# Nanobody replacements against a phage connector protein

The target was the phage gp6-like head-tail connector protein from Bacillus.

Target sequence: MALTLDEAKEYLRIDGDEDDNLVSFFISAAAKHMENAGVKDTESDLYKMAALIYVADAYENRTTANSGTKIAGMILQLR

Starting nanobody, numbered sequentially along the chain: QVQLQESGGGLVQPGGSLRLSCAASGFTSDSFYESWVRQAPGEGREWVSSIIGDDGSTYYADSVKGRFTIARDNVKNTLYLLMDSLKSDDTAVYYCARDVFGTLDESWGQGTQVTVSS

A model of the two together, with the target as the first chain:
Amino acid sequence: MALTLDEAKEYLRIDGDEDDNLVSFFISAAAKHMENAGVKDTESDLYKMAALIYVADAYENRTTANSGTKIAGMILQLR
Amino acid sequence: QVQLQESGGGLVQPGGSLRLSCAASGFTSDSFYESWVRQAPGEGREWVSSIIGDDGSTYYADSVKGRFTIARDNVKNTLYLLMDSLKSDDTAVYYCARDVFGTLDESWGQGTQVTVSS
Repeated sequence: MALTLDEAKEYLRIDGDEDDNLVSFFISAAAKHMENAGVKDTESDLYKMAALIYVADAYENRTTANSGTKIAGMILQLR
Repeated sequence: QVQLQESGGGLVQPGGSLRLSCAASGFTSDSFYESWVRQAPGEGREWVSSIIGDDGSTYYADSVKGRFTIARDNVKNTLYLLMDSLKSDDTAVYYCARDVFGTLDESWGQGTQVTVSS
């Protein structure tokens, strides 16, 4: 299931909308990262959790530099 | 394997404009995104803008939306940031970064200084 902006903001405990564009970018980046890493199961709760972990790491660091590392094991299960 | 080099920074008065460039050299991947990130002295890094190489989707921080434009020239393998209506708050070192989707590869440039002062 695709991660929504509201779900990401709830997980990250973000109040307000000033970072909506950054969070939306990170949601897109998470999906592209998992697609290119060979993920096929996009409808599971595990997929949504992997996306959340990726986005949370990217948002905390303002970069995706290590975000893929955080979900590498989940990616293997989602293939 | 990708090397990134920023240029185009300088000293400019408030309300002025600059165009930053980020030239990429080396072998490039099929699927990546590129970003501009800035850092003022004594501050953390602040995301400015990103473009997804695959489909050209662009994203901007609220602080720069309407004033800055991110663009990419695929022939020259060069990322640009067109900055208009510059403010003193835009003073920072600007870095470009590239991240290749599906891998752990990330590349950063060394930065270019933008100073907005009268």

All structures and binding effects here came from calculation rather than experiment.

## The serines and the CDR3 loop

The first mutant combined S50D in CDR2 with T103S in CDR3, and it underperformed in silico against the starting template. Binder S50 had rested against target F25, while T103 only grazed target H33. No reliable pose emerged. A carboxylate beside a phenyl ring was a plausible cause, though the replacements were not separated.

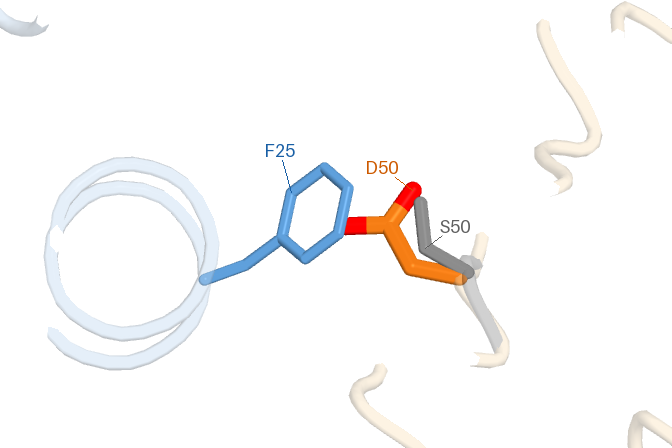
S50D overlaid on the template's pose near target F25, with the old side chain gray, the new one orange and the target blue. Here and below, any dashes link polar atoms that lie close in one sampled model; some don't hold up in repeat predictions, and the text doesn't count them.

With G102Q and E106Q in CDR3, the calculation was indifferent, and the template stayed. Q106 preserved the glutamate's hydrogen bond to target T63 and its contact with A65, suggesting that the charge was dispensable. Q102 lost the glycine's backbone hydrogen bond to target H33, but binder F101 took it over.

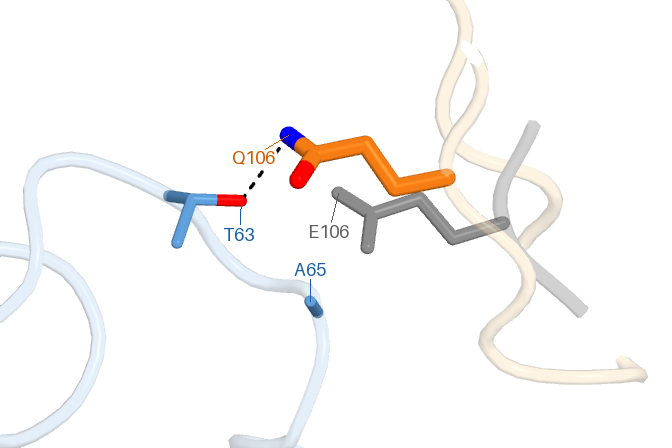
E106Q with target T63 and A65.

The CDR1 pair S31E and Y33G was disfavored by the calculation. S31 had hydrogen-bonded to target N36, and Y33 had lain against target F25 and T64, hydrogen-bonding to the latter. The mutant could not be placed confidently. Removing a whole ring probably left a gap, although the glutamate may also have contributed.

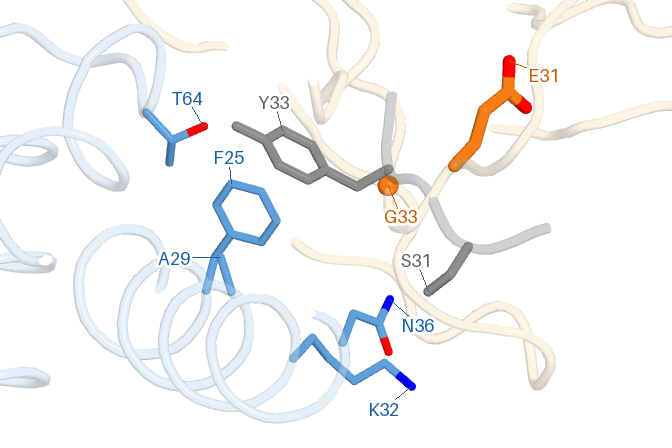
Y33G and S31E on the template's pose, with target F25, A29, K32, N36 and T64.

## The aromatic contacts and their neighbors

On replacing a single CDR3 residue, F101N, the modelled interface deteriorated. The phenylalanine had covered a helical patch formed by target A29, K32, H33 and N36. No dependable pose was found, and the small, polar asparagine presumably could not supply that broad nonpolar contact.

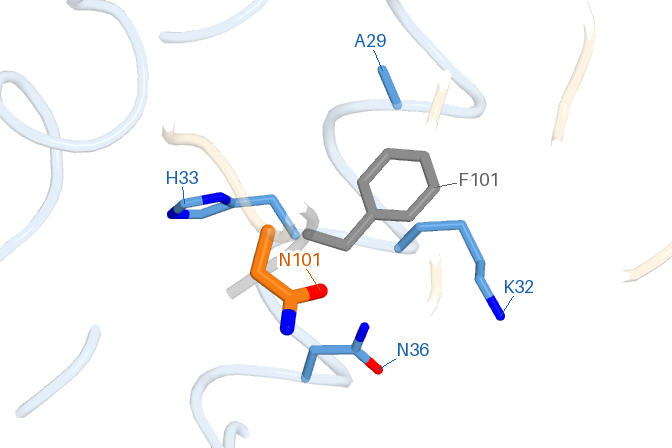
F101N on the template's pose, with target A29, K32, H33 and N36.

S50L together with G102H underperformed in silico. Both enlarged small residues lying directly against the target, the serine at target F25 and the glycine at target H33. Crowding was a reasonable guess, but the predicted placement was too uncertain to confirm it.

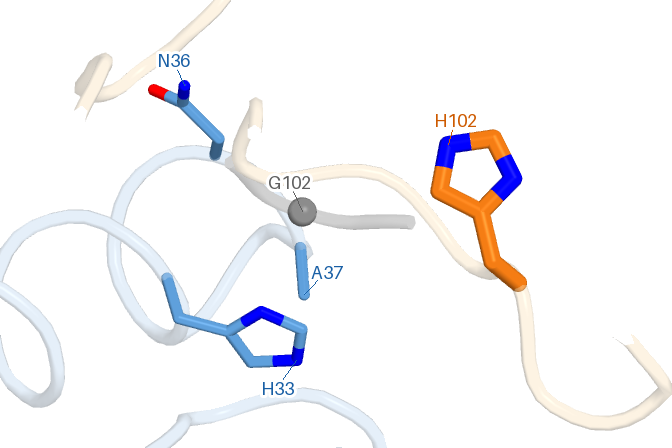
G102H on the template's pose, with target H33, N36 and A37.

The next mutant, D99F with F101T, was disfavored by the calculation. It removed the aspartate that hydrogen-bonded to target T64 and the ring that covered the helix, and it gave no trustworthy pose. Judging from F101N, losing the ring could have been enough.

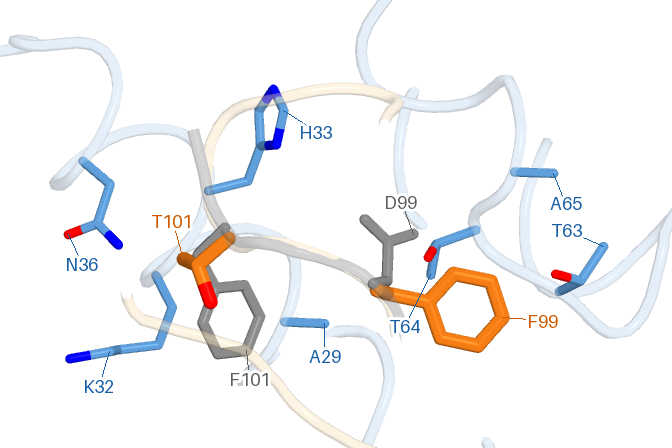
F101T and D99F on the template's pose, with target residues including K32, H33 and T64.

The charge reversal E106R made little computed difference and was not kept. Arginine left target T63 and A65 and merely brushed N61, N66 and S67. The binder shifted, its Y33 trading target T64 for A29 while its R45 reached target T63, so gains may have offset losses.

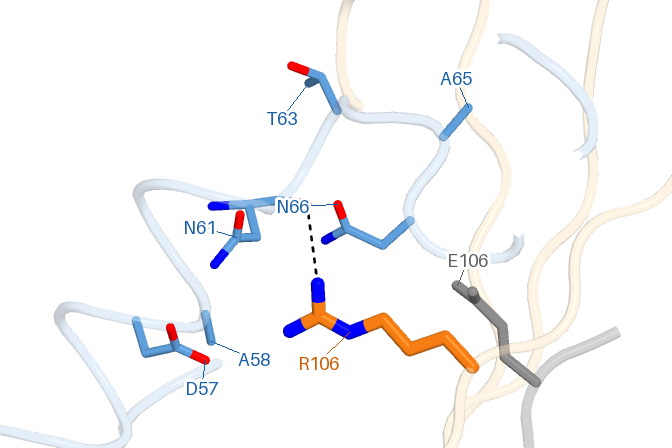
E106R with target residues including N61, T63, A65 and N66.

With Y33E alone, the modelled interface deteriorated. Glutamate can form hydrogen bonds but has no aromatic face to lay against target F25 and T64. Although the new contacts could not be established, the result suggested that polarity was no substitute for the tyrosine.

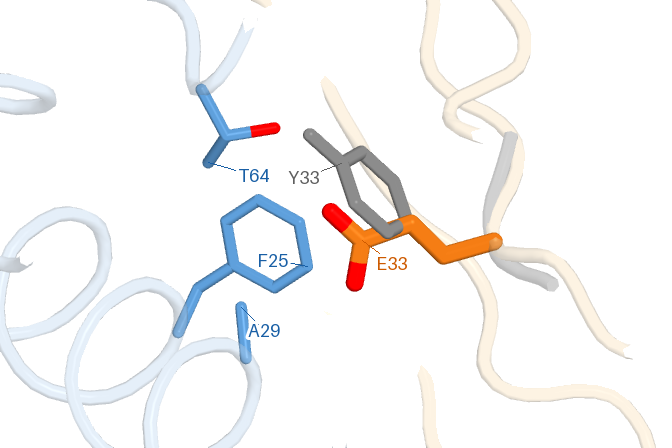
Y33E on the template's pose, with target F25, A29 and T64.

S35M in CDR1, paired with F101E, came out about level in silico and was set aside. The nanobody sat differently: where S35 had skimmed target F25, M35 met target L46 and M74, and E101 had no stable partner. The tie therefore said little about tolerance for glutamate on the original helical patch.

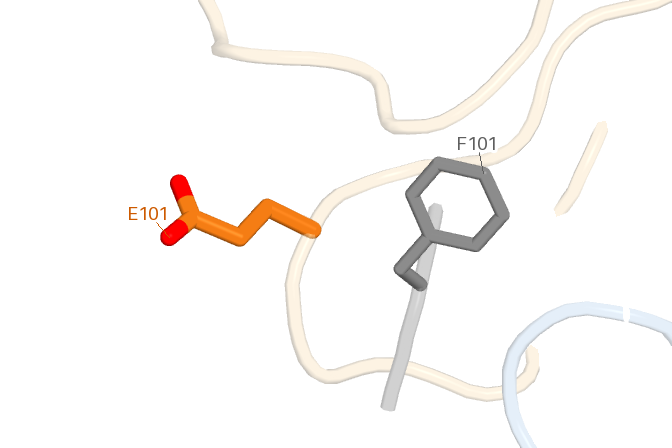
F101E, with the old binder laid onto the new pose and no target residue close enough to draw.

Y33R with F101Y underperformed in silico. One replacement put a flexible cation where a ring had met target F25, and the other added a hydroxyl to the ring covering target A29 and H33. Either might have disturbed the packing, and there was no credible pose to distinguish them.

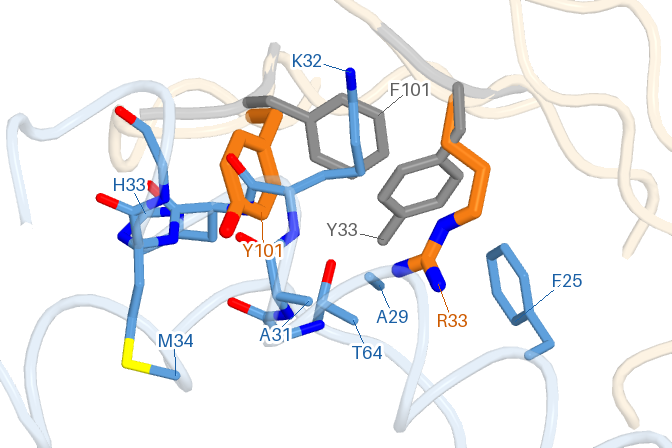
F101Y and Y33R on the template's pose, with target residues including F25, A29, H33 and T64.

## CDR2 along the helix and CDR3 at the target loop

I52M with G102Q left the computed ranking essentially unchanged, and the template stood. I52 had made only glancing contact with target F25 and S28, and G102 had bonded to target H33 through its backbone. The mutant's placement was uncertain, so contacts could not explain the tie.

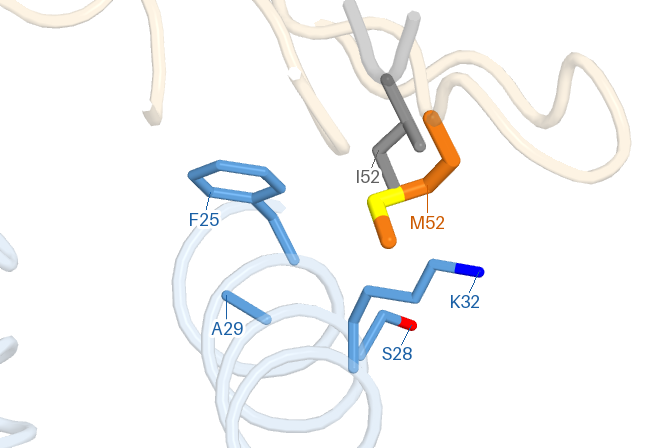
I52M with target F25, S28, A29 and K32.

I52F with E106Y was strongly favored by the calculation and became the template. F52 spread across target F25, S28, A29 and K32, apparently filling space that isoleucine had left open. Y106 retained the hydrogen bond to target T63 and the contact with A65, and added packing against T63. Nearby, binder F32 took over target A29 and K32 from binder F101, and binder S31 lost its hydrogen bond. Both new rings plausibly helped, but neither was tested alone.

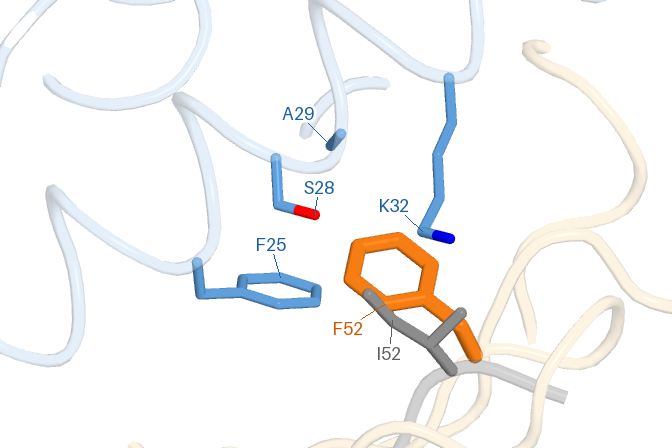
I52F with target F25, S28, A29 and K32.

When G53A and D99F were added, the modelled interface improved, and both were carried forward. F99 exchanged the aspartate's hydrogen bond to target T64 for nonpolar contact with A65, while position 53 had no consistent target partner before or after. Binder S31 regained target N36, and binder F101 replaced F32 against target K32 and H33. Credit could not be divided, but the result suggested that F101T had been the liability in the earlier D99F mutant, albeit on a different template.

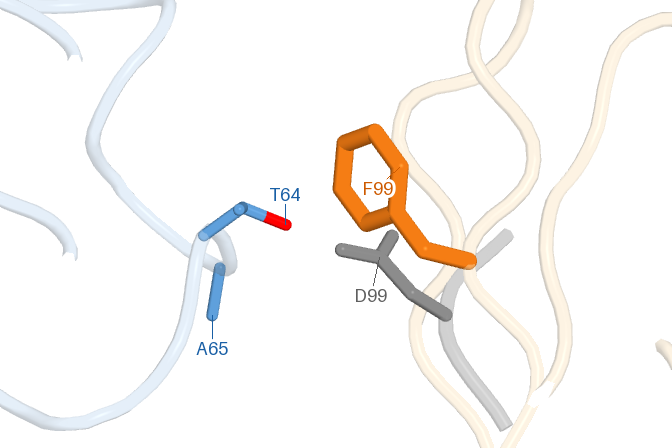
D99F with target T64 and A65.

## Around target F25 and the middle of CDR3

Y33S with S50W underperformed severely in silico. Both positions had bordered target F25, so this mutant took a ring from one and placed a larger ring at the other. No convincing pose remained. A cavity at binder position 33, crowding at 50, or both could have been responsible.

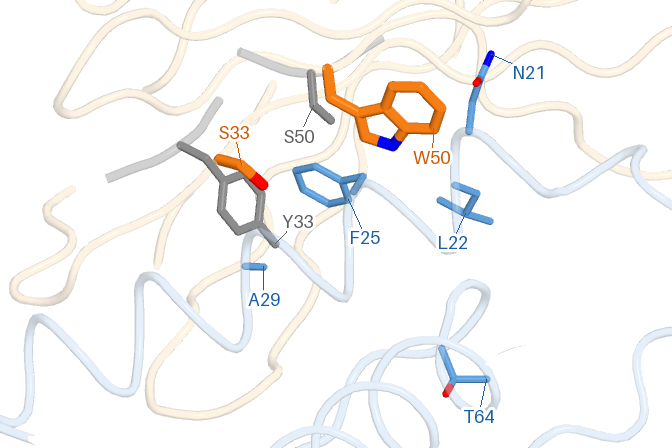
Y33S and S50W with target N21, L22, F25, A29 and T64.

The single replacement V100D in CDR3 was favored by the calculation and entered the template. Neither valine nor aspartate made lasting contact with the target, so direct contacts did not explain the gain. Aspartate may have better suited the solvent or the loop's conformation.

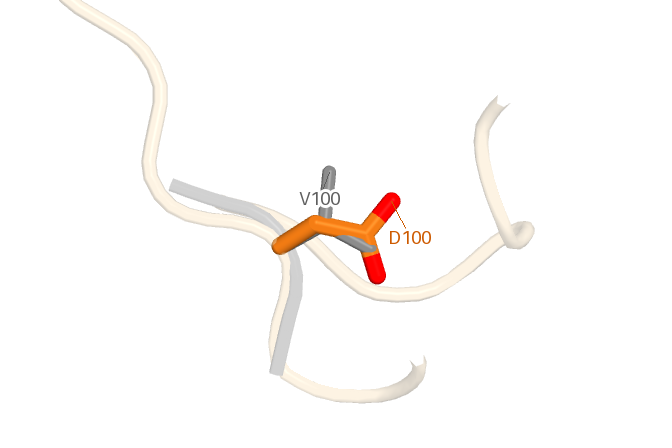
V100D, with no target residue close enough to draw.

With F101P, the modelled interface deteriorated sharply. The phenylalanine had still been covering target A29, K32, H33 and N36, and the mutant had no well-defined placement. Proline both removed the aromatic surface and restricted the backbone, which may have distorted CDR3.

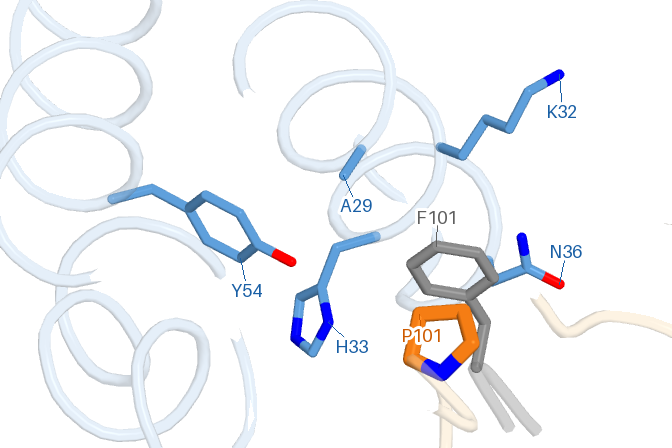
F101P on the template's pose, with target A29, K32, H33, N36 and Y54.

Y59R in CDR2, combined with F101W, was heavily disfavored by the calculation. R59 kept the contact with target F25 and the hydrogen bond to S28 but lost S24. W101 held target K32, H33 and N36 but lost A29. Packing also lapsed between binder D54 and target K32, and between binder F99 and target A65. The fit seemed to have loosened in several places, though neither replacement could be blamed individually.

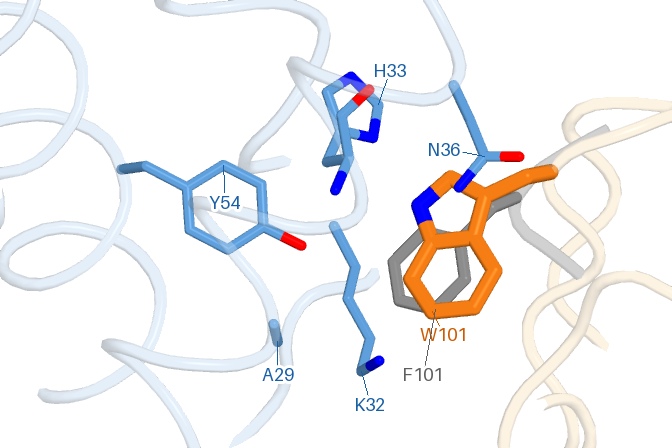
F101W with target A29, K32, H33, N36 and Y54.

## The whole interface

The best design carried I52F, G53A, D99F, V100D and E106Y, and it far outperformed the starting nanobody in silico.

Final sequence: QVQLQESGGGLVQPGGSLRLSCAASGFTSDSFYESWVRQAPGEGREWVSSIFADDGSTYYADSVKGRFTIARDNVKNTLYLLMDSLKSDDTAVYYCARFDFGTLDYSWGQGTQVTVSS

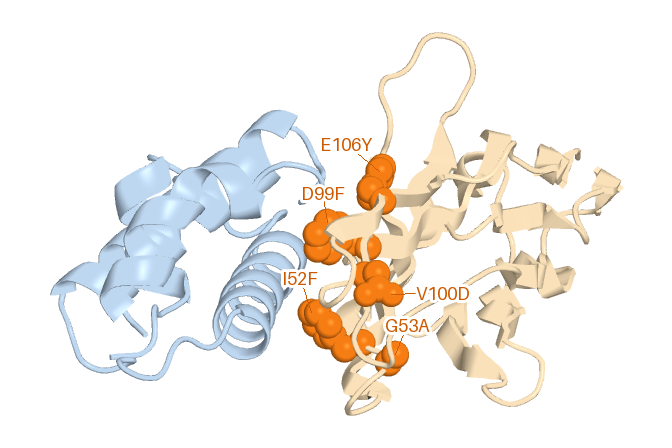
The final complex, with the target pale blue, the binder pale orange and the side chains that differ from the start as orange spheres.

The predictions favored a binder that laid aromatic side chains along the target helix from S24 to N36. Binder Y33, F52 and Y59 gathered around target F25, with the tyrosines also supplying hydrogen bonds, and binder F101 covered the patch from target A29 to N36. Binder F99 and Y106 brought further rings to the target loop at A65, although they and F52 were only ever introduced alongside another replacement.

Around this core, the model placed binder W47 against target N21 and L22, with hydrogen bonds from binder Y60 and D62 to target N21 and from binder S31 to target N36. The acidic binder residues D54 and D55 formed salt bridges with target K32.

Within the binder, the calculation preferred aspartate to valine at position 100 and supported keeping the small serine at 50, since every mutant with a charged or bulkier residue there fared worse. Above all, the predictions argued against stripping the ring from position 33 or exchanging the phenylalanine at 101, where no mutant improved on its template, even with another aromatic residue.